# Reviewing a nanobody against a kiwifruit pectinesterase inhibitor domain

## The starting design and how it sits

The target is a pectinesterase inhibitor domain-containing protein from Actinidia, the kiwifruit genus, and the sequence may cover just one domain of it.

Target sequence: MCMKLMKADSRTSDANNRLLTEIAIDLAYNKAQDIYRDLTGVVYYSYDSQYREPCSRNYNDAIRDLEQTKKIFTDGDYDQIPDQVSKAADDIRDCKNQFDRSDINDSKELKKRNTELEVLCDVVKASSKYLRHRNDNDN

Starting nanobody: QVQLQESGGGLVQAGGSLRLSCAASGSISSMFLAGWYRQAPGKQRELVAVILDDSMGYADSVKGRFTISRDNAKNTVYLQMDSLRPEDTAVYYCNAIISTSTLPQYWGQGTQVTVSS

The predicted pose of the binder on its target:
Amino acid sequence: MCMKLMKADSRTSDANNRLLTEIAIDLAYNKAQDIYRDLTGVVYYSYDSQYREPCSRNYNDAIRDLEQTKKIFTDGDYDQIPDQVSKAADDIRDCKNQFDRSDINDSKELKKRNTELEVLCDVVKASSKYLRHRNDNDN
Amino acid sequence: QVQLQESGGGLVQAGGSLRLSCAASGSISSMFLAGWYRQAPGKQRELVAVILDDSMGYADSVKGRFTISRDNAKNTVYLQMDSLRPEDTAVYYCNAIISTSTLPQYWGQGTQVTVSS
């Protein structure tokens, strides 16, 4: 039996999942911005900026995708959230793959933060699947 | 198997403070996303606060009054509850998502918080 990322519970309200989704999107956005800023700041200590420059584009794109995810959430278009946040997760995953192949190592901390952001996007995706469309919200 | 154990609940007067603890034990790799939920009698369980690393999120009803934190060395998550109100009366449950390929979710047994007016 495959275990769900977020346990489905008949006692868990739509409001709980809505709040968790909102918080998780905000956490992901803020974390992506913090990592992007730190990537830019670390450039002065690296001899090979090409690896960081591709990551910077990935994070720029991920930040844009997370902004759009927040907009979709605010508009109540919850069915679109999984696909939109997956675009951000794909960019984050592509950056992780570049870290894994690079001879120029940043730090374990950056790889850890990248993985945490990826998982946070998965939390958004999982929690959003329990949200009802705005017009169906009766409880 | 991972077990979560809450402690620190009790009876307190309105305006008072309590600190809840949630200790993780067993075959734990890492608490990735931890949180507190609460359930008042006759109501659904509601999210109170979550923590990921050093980043925190709160329900509007507790912002400015509650603070979530964690101690990774002790595998423990805390909820500092200040300026308590009677409507904060509930059973408080710890929740954690463990960092594995399936991201399993665990719940504690709950601790009662009662705020008298």

Every structure and outcome here is a computer model's view of the interface, and none is a laboratory measurement. Residues are numbered sequentially along each chain, not by an antibody scheme.

The nanobody lies against a helical, largely hydrophobic surface. From CDR1, F32 rests on target E116 and V119, and L33 on target V123. From CDR2, V50 meets target I23 and L52 meets target L120, while CDR3 places L103 on target V119 and P104 on target M3.

The framework also takes part: binder R45 and L47 form backbone hydrogen bonds with target N16, and L47 covers target L19 and L20. Like charges lie close together at binder R45 and target R11, and at binder D53 and target E116.

Each round is compared with the parent sequence, meaning the best design so far.

## CDR1 near target V119

Round 1 changes M to K at position 31, and the design is predicted to bind much better. The methionine has no steady contact, and the lysine only grazes target V119, but the pose shifts. Binder L52 gains target E116 and V119, binder F32 leaves V119, and binder D54 forms a salt bridge with the target's own K31. The benefit seems to come from this reseating more than from the lysine's direct contact. The mutation enters the parent sequence.

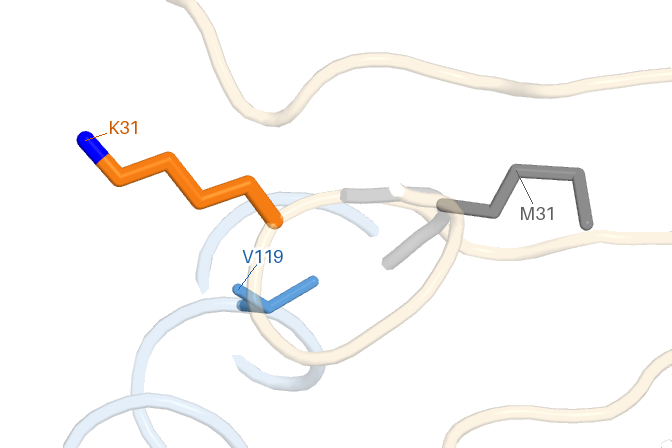
M to K at position 31 beside target V119, with the old binder laid onto the new pose; the old side chain is gray, the new one orange and the target blue. The close-ups each come from a single predicted structure, whose polar contacts are dashed; the description keeps to bonds found in a majority of the models.

## CDR2 and CDR3 across the helices

Round 2 combines S to R at position 55 with S to D at position 99, which is expected to hurt badly. The arginine keeps the serine's contact with target L27 and adds a salt bridge to target D34. In CDR3, the aspartate gives up both the packing on target V119 and the hydrogen bond to target D122, plausibly because the two acids repel. Binder D54 also loses its salt bridge, and L52 loses target E116. Either mutation could be responsible, and the parent stays.

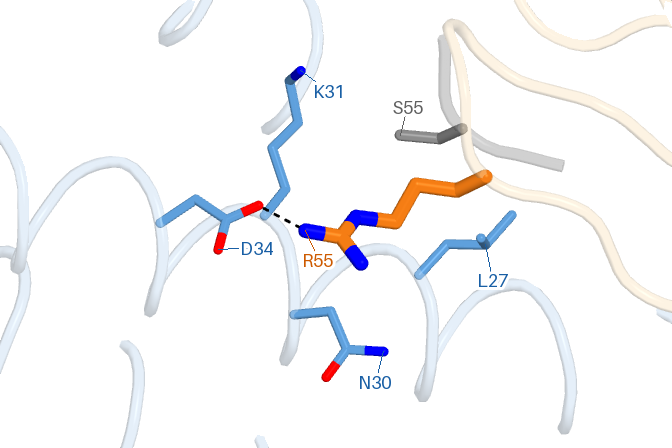
S to R at position 55, with target L27, N30, K31 and D34.

In round 3, D to Q at position 54 and A to Y at position 59 give a design predicted to bind much worse. Neutral glutamine cannot keep the salt bridge to target K31 and finds no steady replacement. The tyrosine packs against target L19, which alanine only brushes. The lost charge pair or the added bulk could be the cost, and neither mutation is kept.

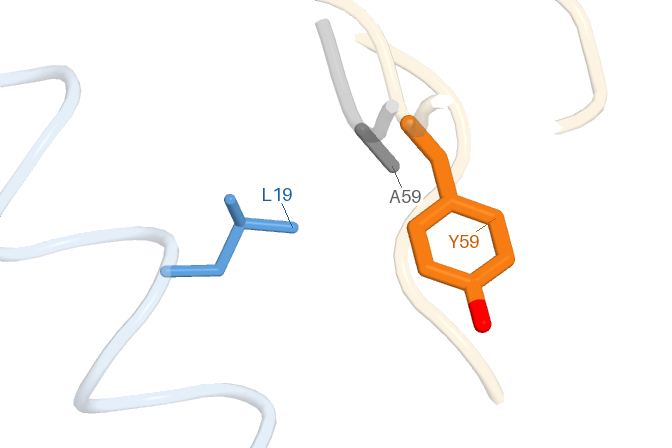
A to Y at position 59, with target L19.

Round 4 makes L to V at position 52 and Y to T at position 58; together they are expected to hurt. The shorter valine holds target V119 and L120 but no longer reaches E116, while threonine skims target I23 just as tyrosine does. The pose moves, breaking a salt bridge between binder D53 and target K112 and pulling binder S99 off target V119 and D122. Reduced reach at position 52 may contribute, and the pair is dropped.

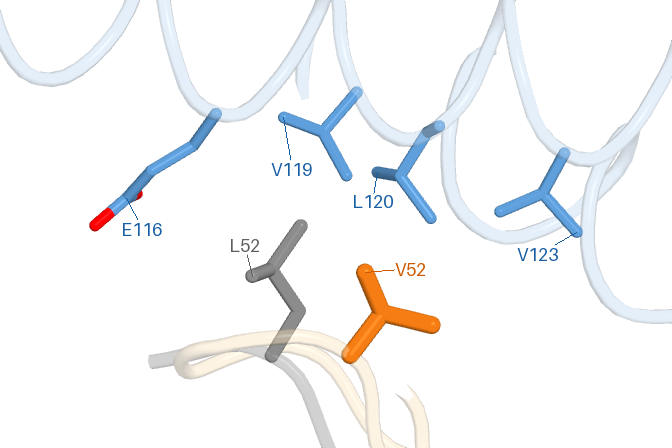
L to V at position 52, with target E116, V119, L120 and V123.

With G to V at position 57 and Y to V at position 58, round 5 is predicted to bind far worse. In the parent, both positions lightly touch target I23, and G57 also skims target L27. The variant cannot be placed reliably, so its contacts are unknown. Glycine may permit a close approach or a backbone shape that valine cannot, though losing the aromatic ring could also matter. The parent is retained.

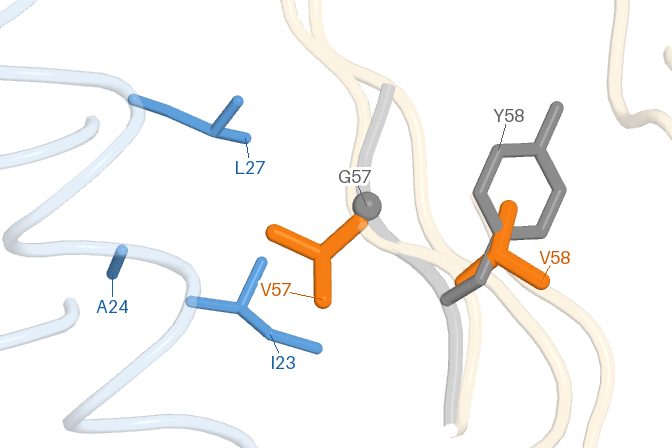
G to V at position 57 and Y to V at position 58, laid onto the earlier design's pose, with target I23, A24 and L27.

Round 6 brings L to I at position 52 and S to N at position 99, and predicted binding is about the same. In a shifted pose, isoleucine keeps target L120 and trades E116 and V119 for V123. Asparagine makes neither the serine's packing contact nor its hydrogen bond. Binder D53 and D54 lose their salt bridges, although D53 also escapes the like charge of target E116. Those bridges appear dispensable in this arrangement, but without a gain the parent stands.

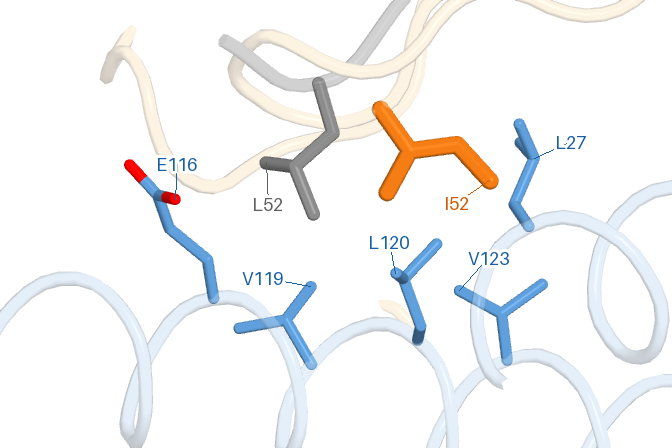
L to I at position 52, with target L27, E116, V119, L120 and V123.

The mutations of round 7, L to A at position 52 and G to A at position 57, are expected to hurt severely. Again the model settles on no trustworthy pose. Alanine is probably too short to replace leucine over target E116, V119 and L120, and even a methyl group may be unwelcome where G57 approaches target I23 and L27. The two effects cannot be separated, and both mutations are discarded.

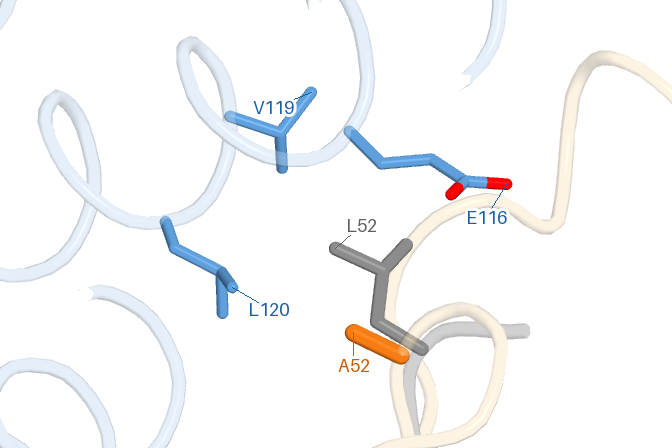
L to A at position 52, laid onto the earlier design's pose, with target E116, V119 and L120.

## The rim of the interface

Round 8 changes F to Y at position 32 and M to A at position 56, and this design is predicted to bind better. Neither aromatic residue has a steady target contact in this pose, and alanine brushes target L27 as methionine does. Binder S99 even loses its hydrogen bond to target D122. The contacts do not explain the gain. Both mutations join the parent sequence.

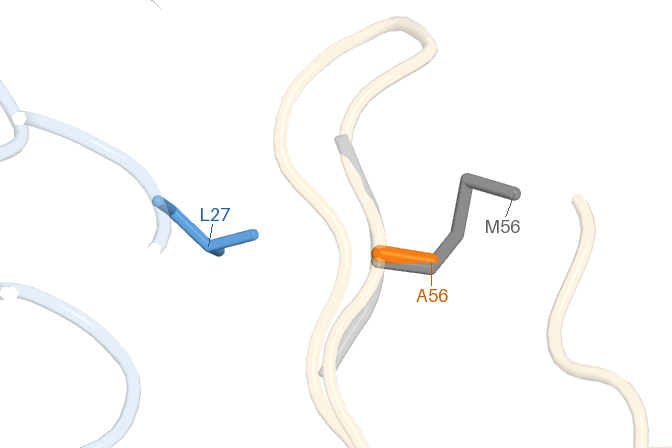
M to A at position 56, with target L27.

On its own, S to G at position 99 makes little predicted difference in round 9. Serine packs on target V119, whereas glycine only just reaches it. This suggests the serine side chain contributes little in the current parent, which remains unchanged.

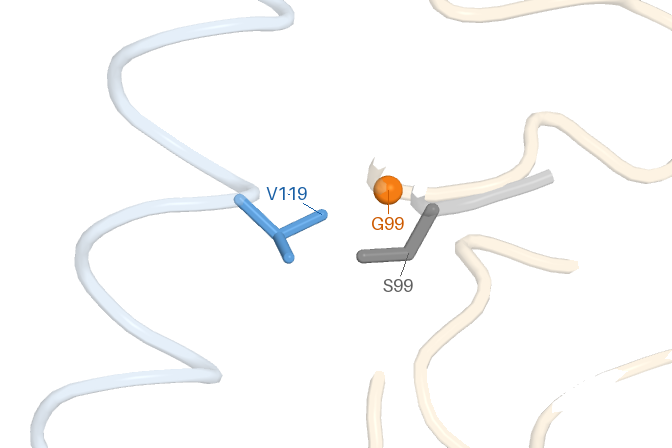
S to G at position 99, with target V119.

Round 10 pairs D to G at position 53 with S to G at position 101, and the pair is expected to help. The aspartate forms a salt bridge with target K112 but also presses against the negatively charged target E116. Glycine gives up the bridge and the repulsion alike, leaving only a light touch on E116. Position 101 has no steady contact before or after. Relief of repulsion is a plausible explanation, although added CDR3 flexibility could contribute. Both glycines are carried forward.

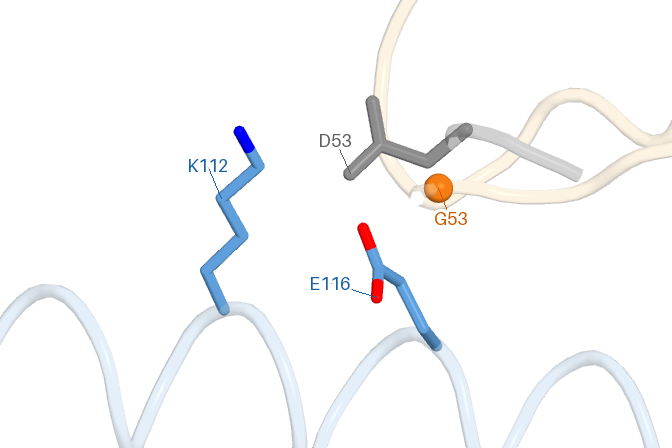
D to G at position 53, with target K112 and E116.

For round 11, A to G at position 59 and S to V at position 99 leave predicted binding essentially level. Glycine still grazes target L19 but loses I23. Valine extends the serine's contact with target V119 to D122 and V123. Binder T102 gains a backbone hydrogen bond to target Y130, and binder L103 moves from target D122 to S127. The broader CDR3 contact brings no net benefit, so the parent is kept.

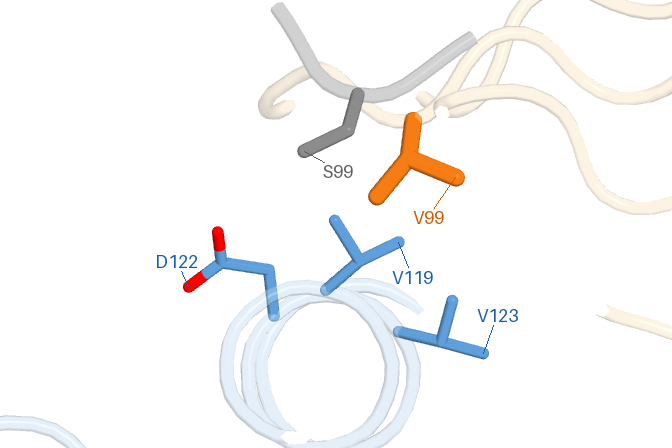
S to V at position 99, with target V119, D122 and V123.

## CDR2 against target I23, L27 and L120

Round 12 tries Y to F at position 58, with no appreciable change in predicted binding. Either ring makes only glancing contact with target I23. The hydroxyl appears unimportant, and the parent keeps its tyrosine.

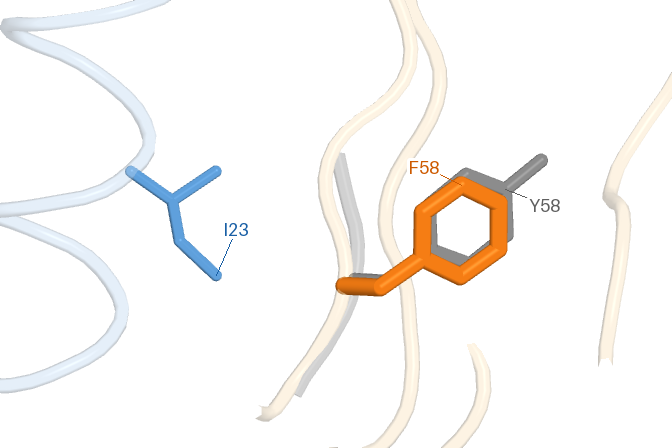
Y to F at position 58, with target I23.

Much weaker binding is predicted in round 13, which makes S to I at position 55 and S to L at position 99. In this parent, S55 packs on target L27 and hydrogen bonds to target K31. Isoleucine touches both but has no hydroxyl for that bond. Leucine at 99 meets target V119 as serine does, while binder L52 loses target E116 and binder L103 loses target D122. Since position 99 accepts several other residues, position 55 is the likelier cause, though unproven. Neither mutation is adopted.

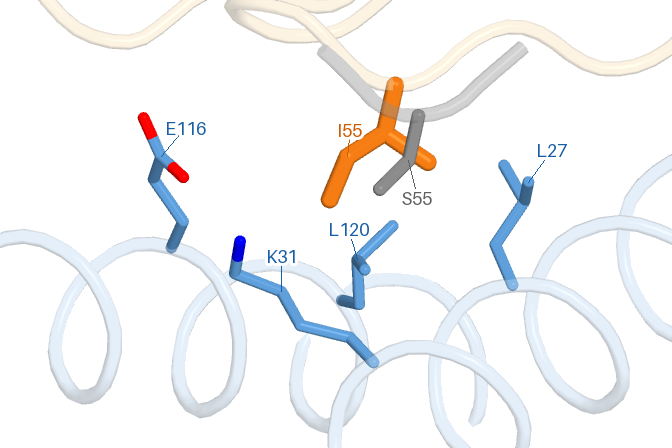
S to I at position 55, with target L27, K31, E116 and L120.

Round 14 introduces V to L at position 50 and L to K at position 52, a combination expected to hurt greatly. Leucine at 50 packs on target L20 and I23, which valine only skims. Lysine at 52 keeps target E116, V119 and L120, but brings a charge onto a mostly nonpolar patch without forming a salt bridge to E116. Binder S55 also loses its hydrogen bond. Partial burial of that charge or crowding at position 50 could explain the result, and the parent stays.

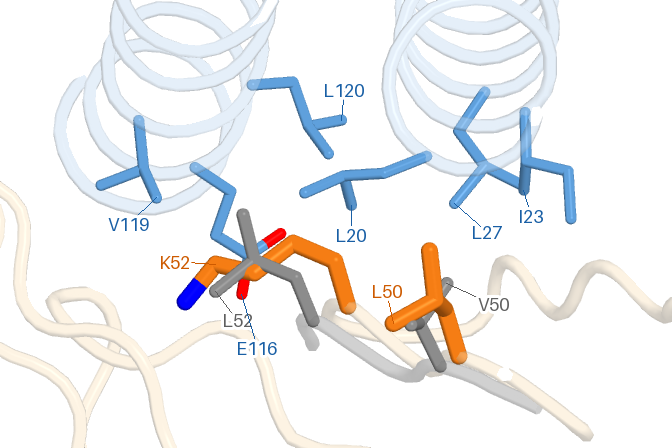
L to K at position 52 and V to L at position 50, with target L20, I23, L27, E116, V119 and L120.

In round 15, V to P at position 50 and Y to E at position 106 are predicted to bind worse than the parent. Proline packs on target I23 in place of valine's light contacts with L20, I23 and L27. Position 106 has no steady contact either way. Binder L33 and I97 gain packing, but binder Q44 loses target T12, S55 its hydrogen bond, and L103 target D122. Proline may distort the strand leading into CDR2, although the glutamate cannot be ruled out. Both are set aside.

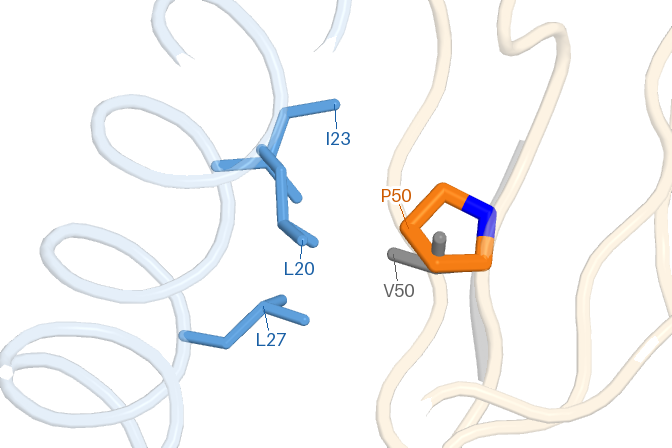
V to P at position 50, with target L20, I23 and L27.

Round 16 changes S to T at position 55 and I to V at position 98, which is expected to hurt. Threonine preserves the packing on target L27 and the hydrogen bond to target K31. Neither residue at 98 has a steady contact, and binder Q105 gains target M6. These contacts leave the decline unexplained. If position 55 is responsible, size may matter as well as hydrogen bonding. The parent is unchanged.

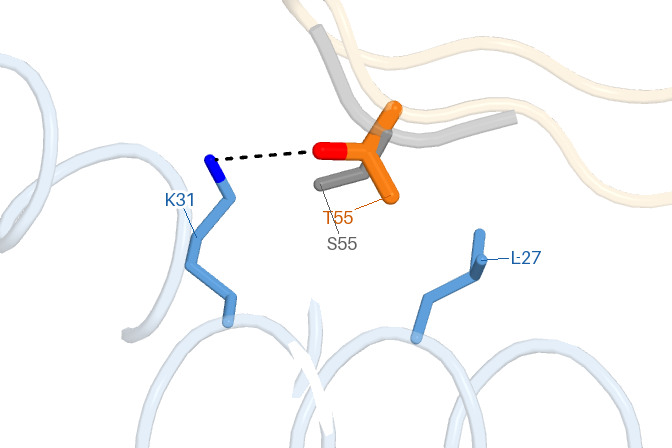
S to T at position 55, with target L27 and K31.

## The whole interface

The best design is the one from round 10, predicted to bind far better than the start and with a confidently modelled interface. It carries M to K at position 31, F to Y at 32, D to G at 53, M to A at 56 and S to G at 101. Its K31 now packs on target T115.

Final nanobody: QVQLQESGGGLVQAGGSLRLSCAASGSISSKYLAGWYRQAPGKQRELVAVILGDSAGYADSVKGRFTISRDNAKNTVYLQMDSLRPEDTAVYYCNAIISTGTLPQYWGQGTQVTVSS

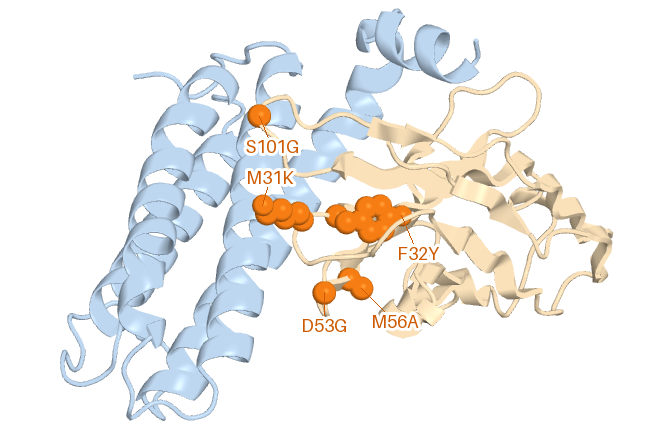
The whole final complex, with the target pale blue, the binder pale orange and the side chains that differ from the start as orange spheres.

The predictions favor hydrophobic coverage of the target's helices, with binder L47 on target L19 and L20, L33 on V123, and L52 across E116, V119 and L120. Binder Y37, R45 and L47 gather around target N16, Q44 meets target T12, and L103 meets target D122. Of these binder positions only 52 is varied. It appears to need a leucine-sized nonpolar side chain, as designs with shorter or charged residues there fare worse.

Around that core, the predictions favor lysine at binder position 31, the only gain tied to a single mutation. Evidence from paired mutations supports keeping CDR2 compact: valine at 50, glycine at 53 and 57, alanine at 56, and serine at 55 against target L27 and K31. It also gives some support to keeping D54. Position 58 accepts tyrosine or phenylalanine, and position 99 tolerates several small neutral residues.

The models argue for avoiding acidic side chains beside target E116 or D122, and extra bulk at binder positions 50, 55, 57 and 59. A new salt bridge or wider packing is not enough by itself, since designs that gain them can still be predicted to bind worse.